# Tuning a minibinder against a RelE/ParE family toxin

The target is a type II toxin-antitoxin system RelE/ParE family toxin from Actinomycetes, possibly one domain of it.

Target sequence: MRDYQTVLTAAALRSLRSVPPRVAEPLVAFIFGSLADAPRRRGKPLQRELEGRWSARRGDYRIVYRLDEDTKTMCLLKIDHRADMYRPR

Starting binder: MEWRIIGVEEDGIEIALIYVDGRFLLNVAPTDDRLDQFTVEPDPSNGRLHFSPDVRRNGGYKRIKASVPIDASDEEILAFLRSVLKEILQ

Predicted complex (target, then binder):
Amino acid sequence: MRDYQTVLTAAALRSLRSVPPRVAEPLVAFIFGSLADAPRRRGKPLQRELEGRWSARRGDYRIVYRLDEDTKTMCLLKIDHRADMYRPR
Amino acid sequence: MEWRIIGVEEDGIEIALIYVDGRFLLNVAPTDDRLDQFTVEPDPSNGRLHFSPDVRRNGGYKRIKASVPIDASDEEILAFLRSVLKEILQ
Repeated sequence: MRDYQTVLTAAALRSLRSVPPRVAEPLVAFIFGSLADAPRRRGKPLQRELEGRWSARRGDYRIVYRLDEDTKTMCLLKIDHRADMYRPR
Repeated sequence: MEWRIIGVEEDGIEIALIYVDGRFLLNVAPTDDRLDQFTVEPDPSNGRLHFSPDVRRNGGYKRIKASVPIDASDEEILAFLRSVLKEILQ
């Protein structure tokens, strides 16, 4: 059961489109299923300049998101592949 | 879980919906602030999907309202997305 409405930024949508289809299906199922059901349990709060943001992992991918408790919204900010975390943006 | 992305692009402006498990979600490319992000909600009372994006024009907003049947084809949804894109580009 989802407690949170999920929305995507344009950056998150572009990230998702760049994921190979075979990997995208289980990733989408995680994001809109388990993660949306319990984003505070399934992820970790980030610190320092990223404070207020959250991170969760599924396989080789890291999902960065923000939570708005007033509207019960999980806003996906980006999806990174582990190998791509070392590349310039 | 069923999901797909349906979208249109012209002149660097993209409008896309992601369909997940009976819902459409919309994201707009961040380089274009004329279209606010919006979602699509089914209306069970009449079996239609409702779209109400706000388009920023000349210091104000214009709300574009449309609906399609809940079982609309991808082509019908693409036609709506193209019409929104044309409003932005006017």

All structures and outcomes here come from computational prediction of the interface, not from measurement.

## 1. E14D/A29E

What happens with a shorter acid on the binder's second strand and a new acid on its third? The mutant ranks worse than the start and is dropped. Neither design can be placed reliably on the target, so no contact explains the difference.

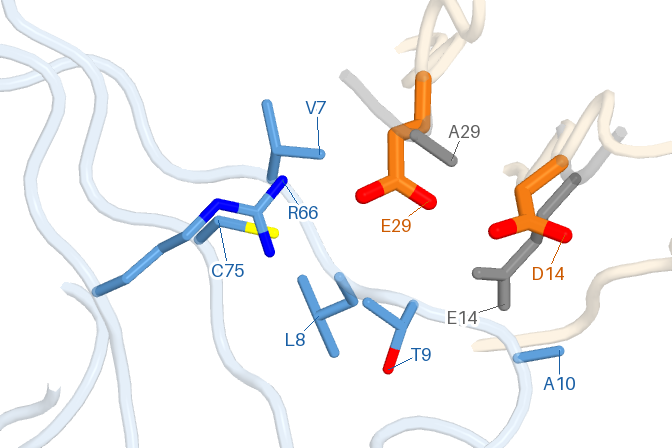
E14D/A29E near target V7, L8, T9, A10 and R66, with the old binder laid onto the new pose (old side chains gray, new ones orange, target residues blue). In every panel, a dashed line is a polar contact in that particular model; only those that persist from model to model count as bonds in the text.

## 2. E14R/L26K

How do positive charges on those strands fare? They are computed to be unfavorable, and the start remains the working design. Arginine reverses a charge and lysine replaces a hydrophobic side chain, but the placement is still too uncertain to interpret.

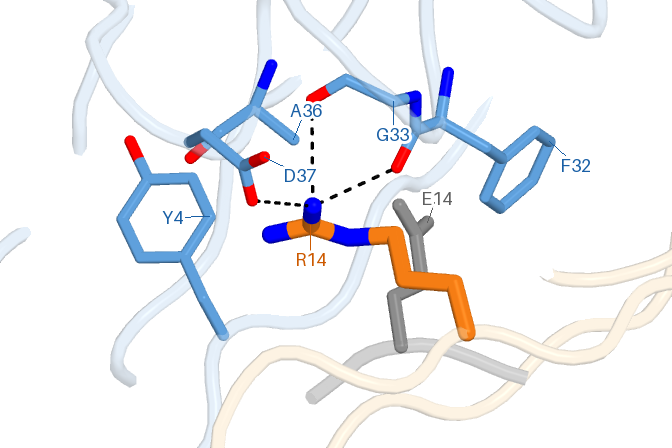
E14R near target Y4, F32 and D37, with the old binder laid onto the new pose.

## 3. I18Y/V20F

What about aromatic rings on the second strand? This mutant ranks below the start and is set aside. The larger side chains produce no dependable binding mode, leaving the cause open.

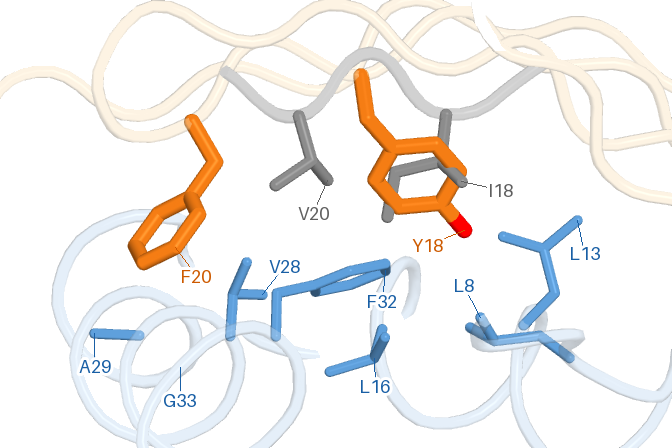
I18Y/V20F with target L13, L16, V28, A29 and F32.

## 4. E2S/L25F

How does a serine near the N-terminus combine with a ring on the third strand? The modelled interface improves greatly, and this becomes the working design. A well-defined complex appears, with binder F25 against target F32, while S2 makes no consistent contact. Aromatic packing plausibly anchors the strand, although removing the charge of E2 may also contribute.

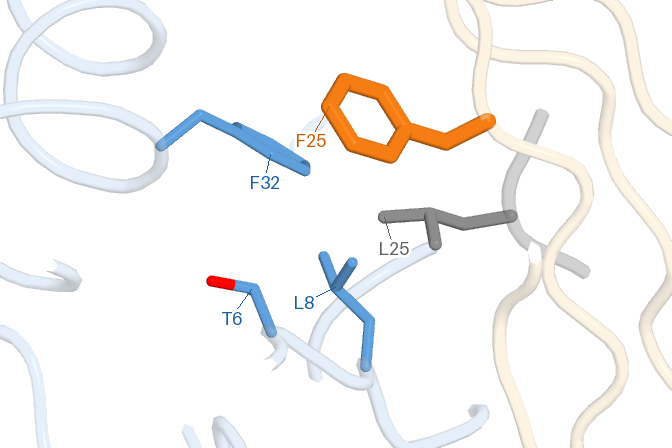
L25F with target T6, L8 and F32.

## 5. E9L/Q37V

What if two polar binder residues turn hydrophobic? The pair is expected to reduce affinity and is not kept. Position 9, on the first strand, has no lasting contact either way. In a loop, Q37 rested against target V7, a contact the shorter valine loses.

The binder also shifts: its W3 leaves target A24 and E25 for L13, L16 and R17, and its E14 leaves target A10. The added hydrophobic side chains find no partner.

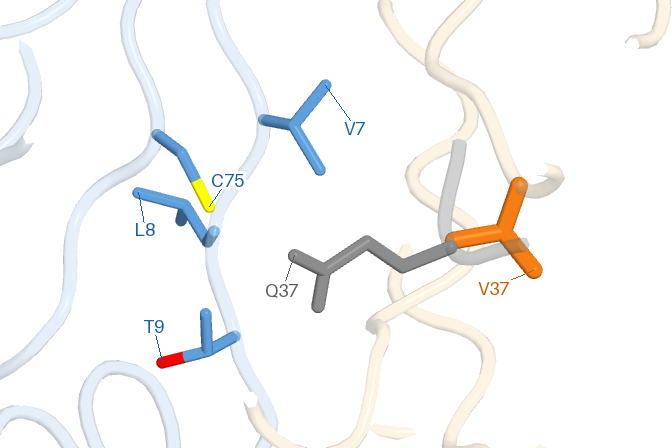
Q37V with target V7, L8, T9 and C75.

## 6. I5L/A29N

How do leucine on the first strand and asparagine on the third perform? The mutant ranks far worse and is discarded. Binder I5 lay against target L16 and R17, and binder A29 against T9 and A10; now the binder has no reliable placement. Asparagine may be too large or polar for the alanine's spot, but this pair cannot separate the swaps.

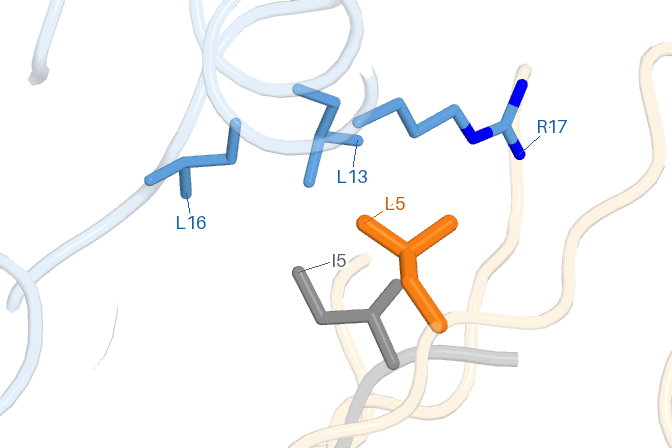
I5L with target L13, L16 and R17.

## 7. A16H/N27K

What comes of longer polar side chains on the second and third strands? The modelled interface deteriorates sharply, so the working design stands. Binder A16 touched target L13, while N27 lay against target L8 and hydrogen-bonded to its backbone. The mutant's binding mode is uncertain, perhaps because histidine and lysine are awkward neighbors for these leucines.

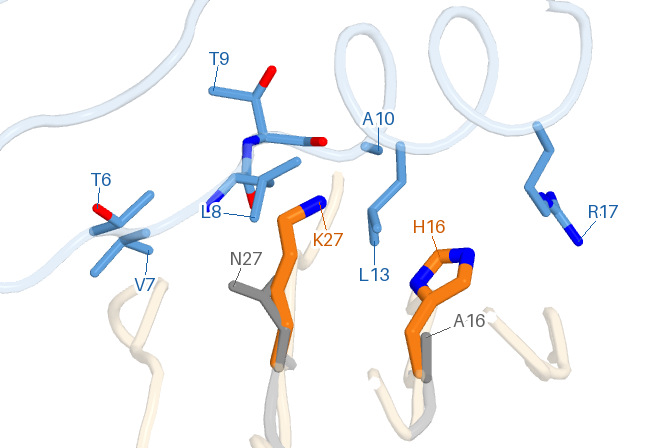
A16H/N27K near target L8, L13 and R17, with the mutant laid onto the earlier design's pose.

## 8. E9D/A16S

What do two subtle swaps on the first and second strands do? They are computed to be strongly unfavorable and are left behind. The complex again becomes ill-defined. Binder E9 had no regular partner, so suspicion falls on serine, which adds a hydroxyl where A16 met hydrophobic target L13. Aspartate could also be responsible, as it tends to disfavor strands.

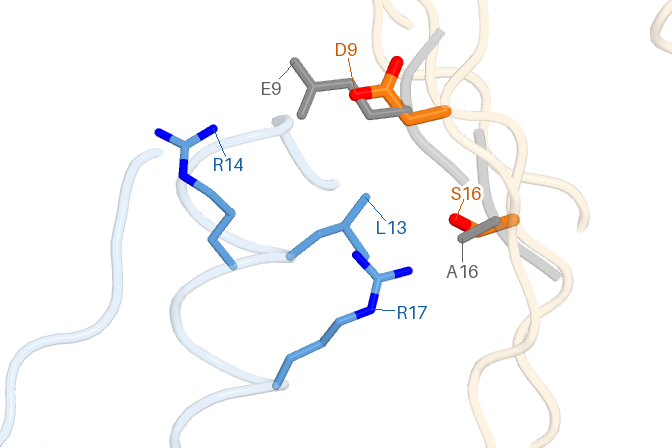
E9D/A16S with target L13, R14 and R17.

## 9. W3Y/F25Y

How does tyrosine serve in place of two other aromatics? This mutant ranks better and becomes the working design. In the binder's N-terminal loop, Y3 keeps tryptophan's packing with target P21, A24, E25 and V28, though the hydrogen bond to the P21 backbone goes. Y25 still meets target F32, and binder V20 gains contact with target A29.

The smaller ring at position 3 may let the binder sit closer to this helix, but neither tyrosine is tested alone.

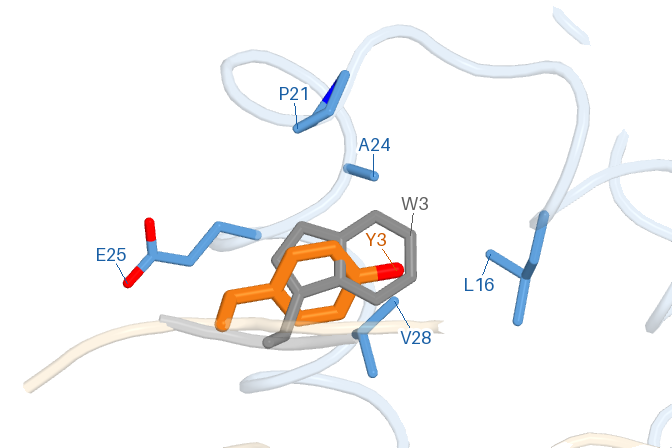
W3Y with target P21, A24, E25 and V28.

## 10. G7T/Q37E

What follows from threonine on the first strand and an acid in the loop? The ranking is essentially unchanged, and the swaps are not adopted. Binder E37 keeps target V7, trades T9 for C75 and forms a salt bridge with R66.

Meanwhile, the backbone hydrogen bond from binder G7 to target R17 gives way to a faint touch from threonine. Binder I5 also loses R17, and E14 loses its packing and salt bridge with target R14. Gains and losses appear to cancel.

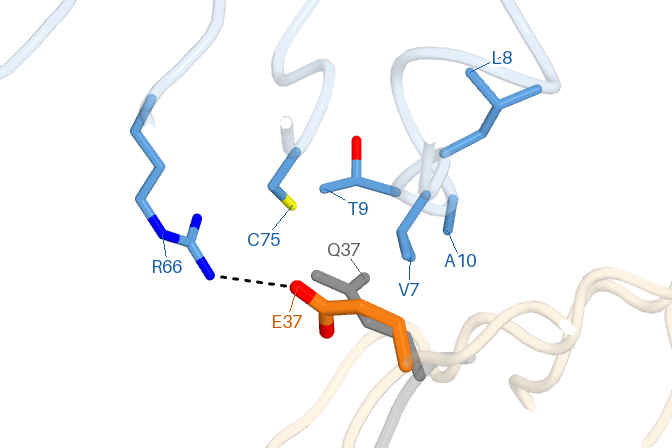
Q37E with target V7, T9, R66 and C75.

## 11. V8E/A29H

How does the binder respond to glutamate on the first strand and histidine on the third? Predicted affinity falls steeply, and the mutant is dropped. Binder V8 only grazed target R17, whereas A29 sat against T9 and A10. Afterward, no trustworthy complex emerges. As with asparagine, a larger residue at 29 may crowd the target, though the new charge is also a suspect.

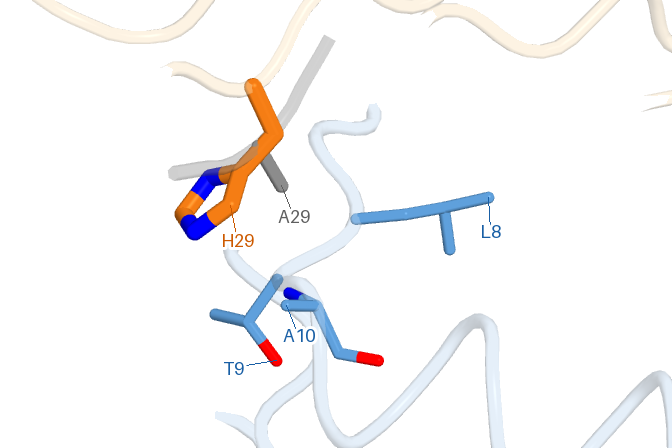
A29H with target L8, T9 and A10.

## 12. R23W/N27T

What about tryptophan and threonine together on the third strand? The result ranks far worse, leaving the working design as it is. Binder R23 had no persistent contact, while N27 both touched and hydrogen-bonded to target L8. The mutant cannot be positioned with confidence, and the earlier contacts do not reveal which swap is responsible.

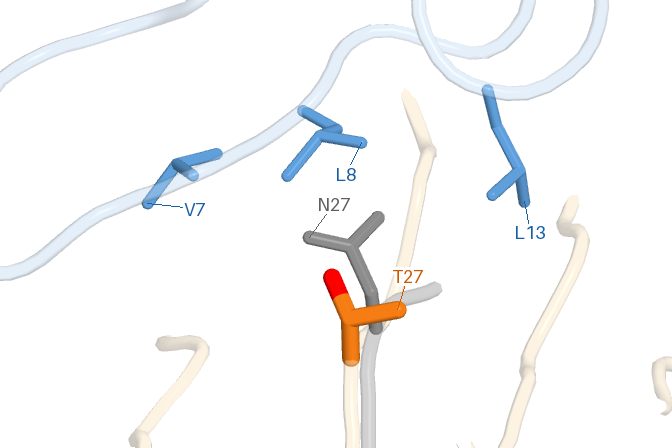
N27T with target V7, L8 and L13.

## 13. M1F/F38E

What if the N-terminus gains a ring while the fourth strand exchanges one for an acid? The combination is computed to be highly unfavorable and is not retained. Before and after, binder position 1 only brushes target E25, and position 38 brushes V7.

The losses lie elsewhere: binder G7's hydrogen bond to target R17, and binder E14's packing with A10 and R14. F38 may support the binder's own fold, which would explain such distant effects.

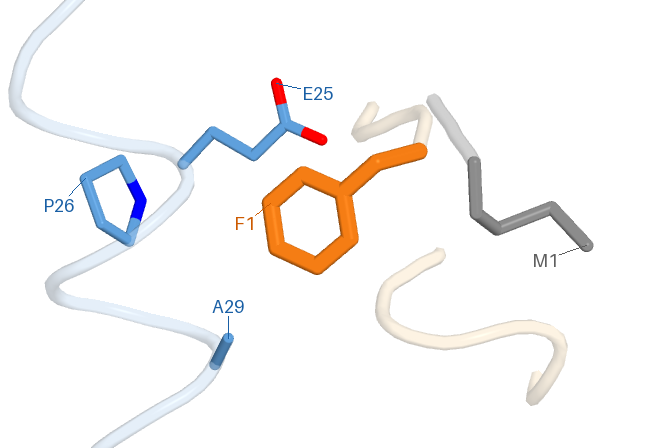
M1F with target E25, P26 and A29.

## 14. I5F/V20A

How does enlarging a first-strand residue combine with shrinking a second-strand one? The mutant ranks about level with the working design, which stays. Where I5 touched only target R17, F5 also reaches L13 and L16. Binder A20 keeps target V28 but loses valine's contacts with A29 and F32.

Nearby, binder I18 moves from target F32 to V28, and D21 meets target A29. Extra packing on one helix seems to offset thinner packing on the other.

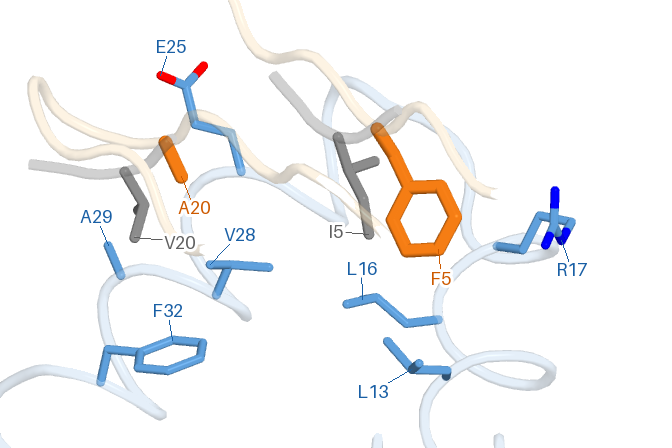
I5F/V20A with target L13, L16, R17, V28, A29 and F32.

## 15. A16V/F38Y

What do slightly larger residues on the second and fourth strands bring? The modelled interface deteriorates markedly, and both swaps are discarded. Binder V16 still touches target L13, and Y38 skims V7 as phenylalanine did. However, binder I5 and G7 lose target R17, and binder E14 loses A10.

Valine may wedge the surfaces apart, or the hydroxyl at 38 may disturb the fold. Every replacement tried at either position has accompanied a large drop.

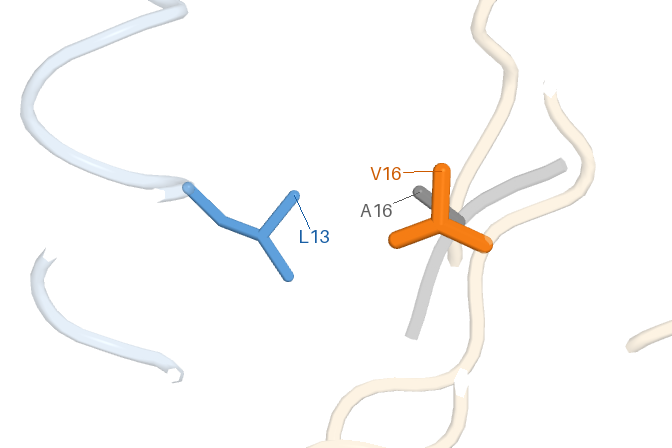
A16V with target L13.

## 16. I5L/N27V

How does leucine on the first strand fare alongside valine on the third? The pair is expected to enhance affinity and is kept. Binder L5 adds target L16 to its R17 contact. V27 gives up the hydrogen bond to target L8 but nestles against both L8 and L13. Binder Q37 loses target T9, and binder T39 loses V7.

Hydrophobic packing seems to outweigh these losses, which would fit the poor showing of polar lysine and threonine at 27. Leucine's presence here also points to A29N as the likelier problem in mutant 6.

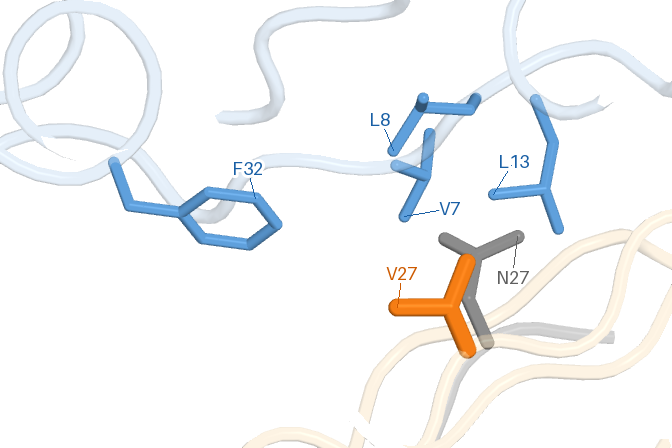
N27V with target V7, L8, L13 and F32.

## The resulting design

The best design overall is mutant 16, carrying E2S/W3Y/I5L/L25Y/N27V. It ranks far above the start and has a confidently predicted interface.

Final binder: MSYRLIGVEEDGIEIALIYVDGRFYLVVAPTDDRLDQFTVEPDPSNGRLHFSPDVRRNGGYKRIKASVPIDASDEEILAFLRSVLKEILQ

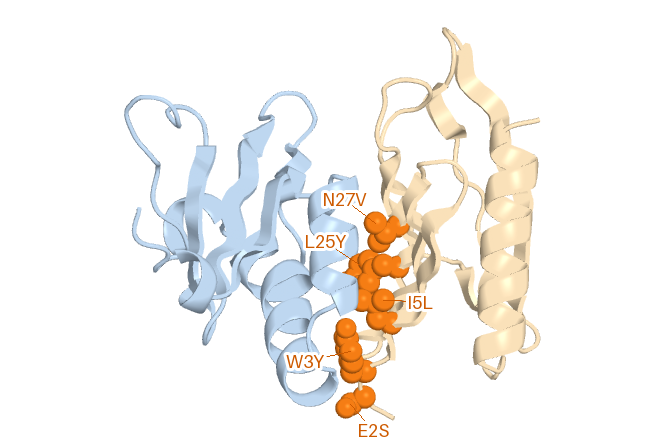
The final complex, with the target pale blue, the binder pale orange and the side chains changed from the start as orange spheres.

## What this target wants from a binder

The predictions favor hydrophobic cover for the target's helices and the adjoining L8. That means an aromatic at binder position 25 against F32, tyrosine at 3 against A24, E25 and V28, leucine at 5 against L16 and R17, and valine at 27 against L8 and L13. Binder I18 and V20 complete the cover over target F32, V28 and A29.

Polar contacts border this patch in the model. Binder E14 forms salt bridges with target R14 and R17, the backbone of G7 bonds to R17, and S2 bonds to target E25. Binder T39 hydrogen-bonds to target Q5 and T6.

The predictions also favor keeping alanine at binder positions 16 and 29, facing target L13 and T9/A10, and phenylalanine at 38. They argue against larger or polar replacements for those alanines, and against lysine or threonine at 27. Because all swaps came in pairs, these single-position preferences remain inferences.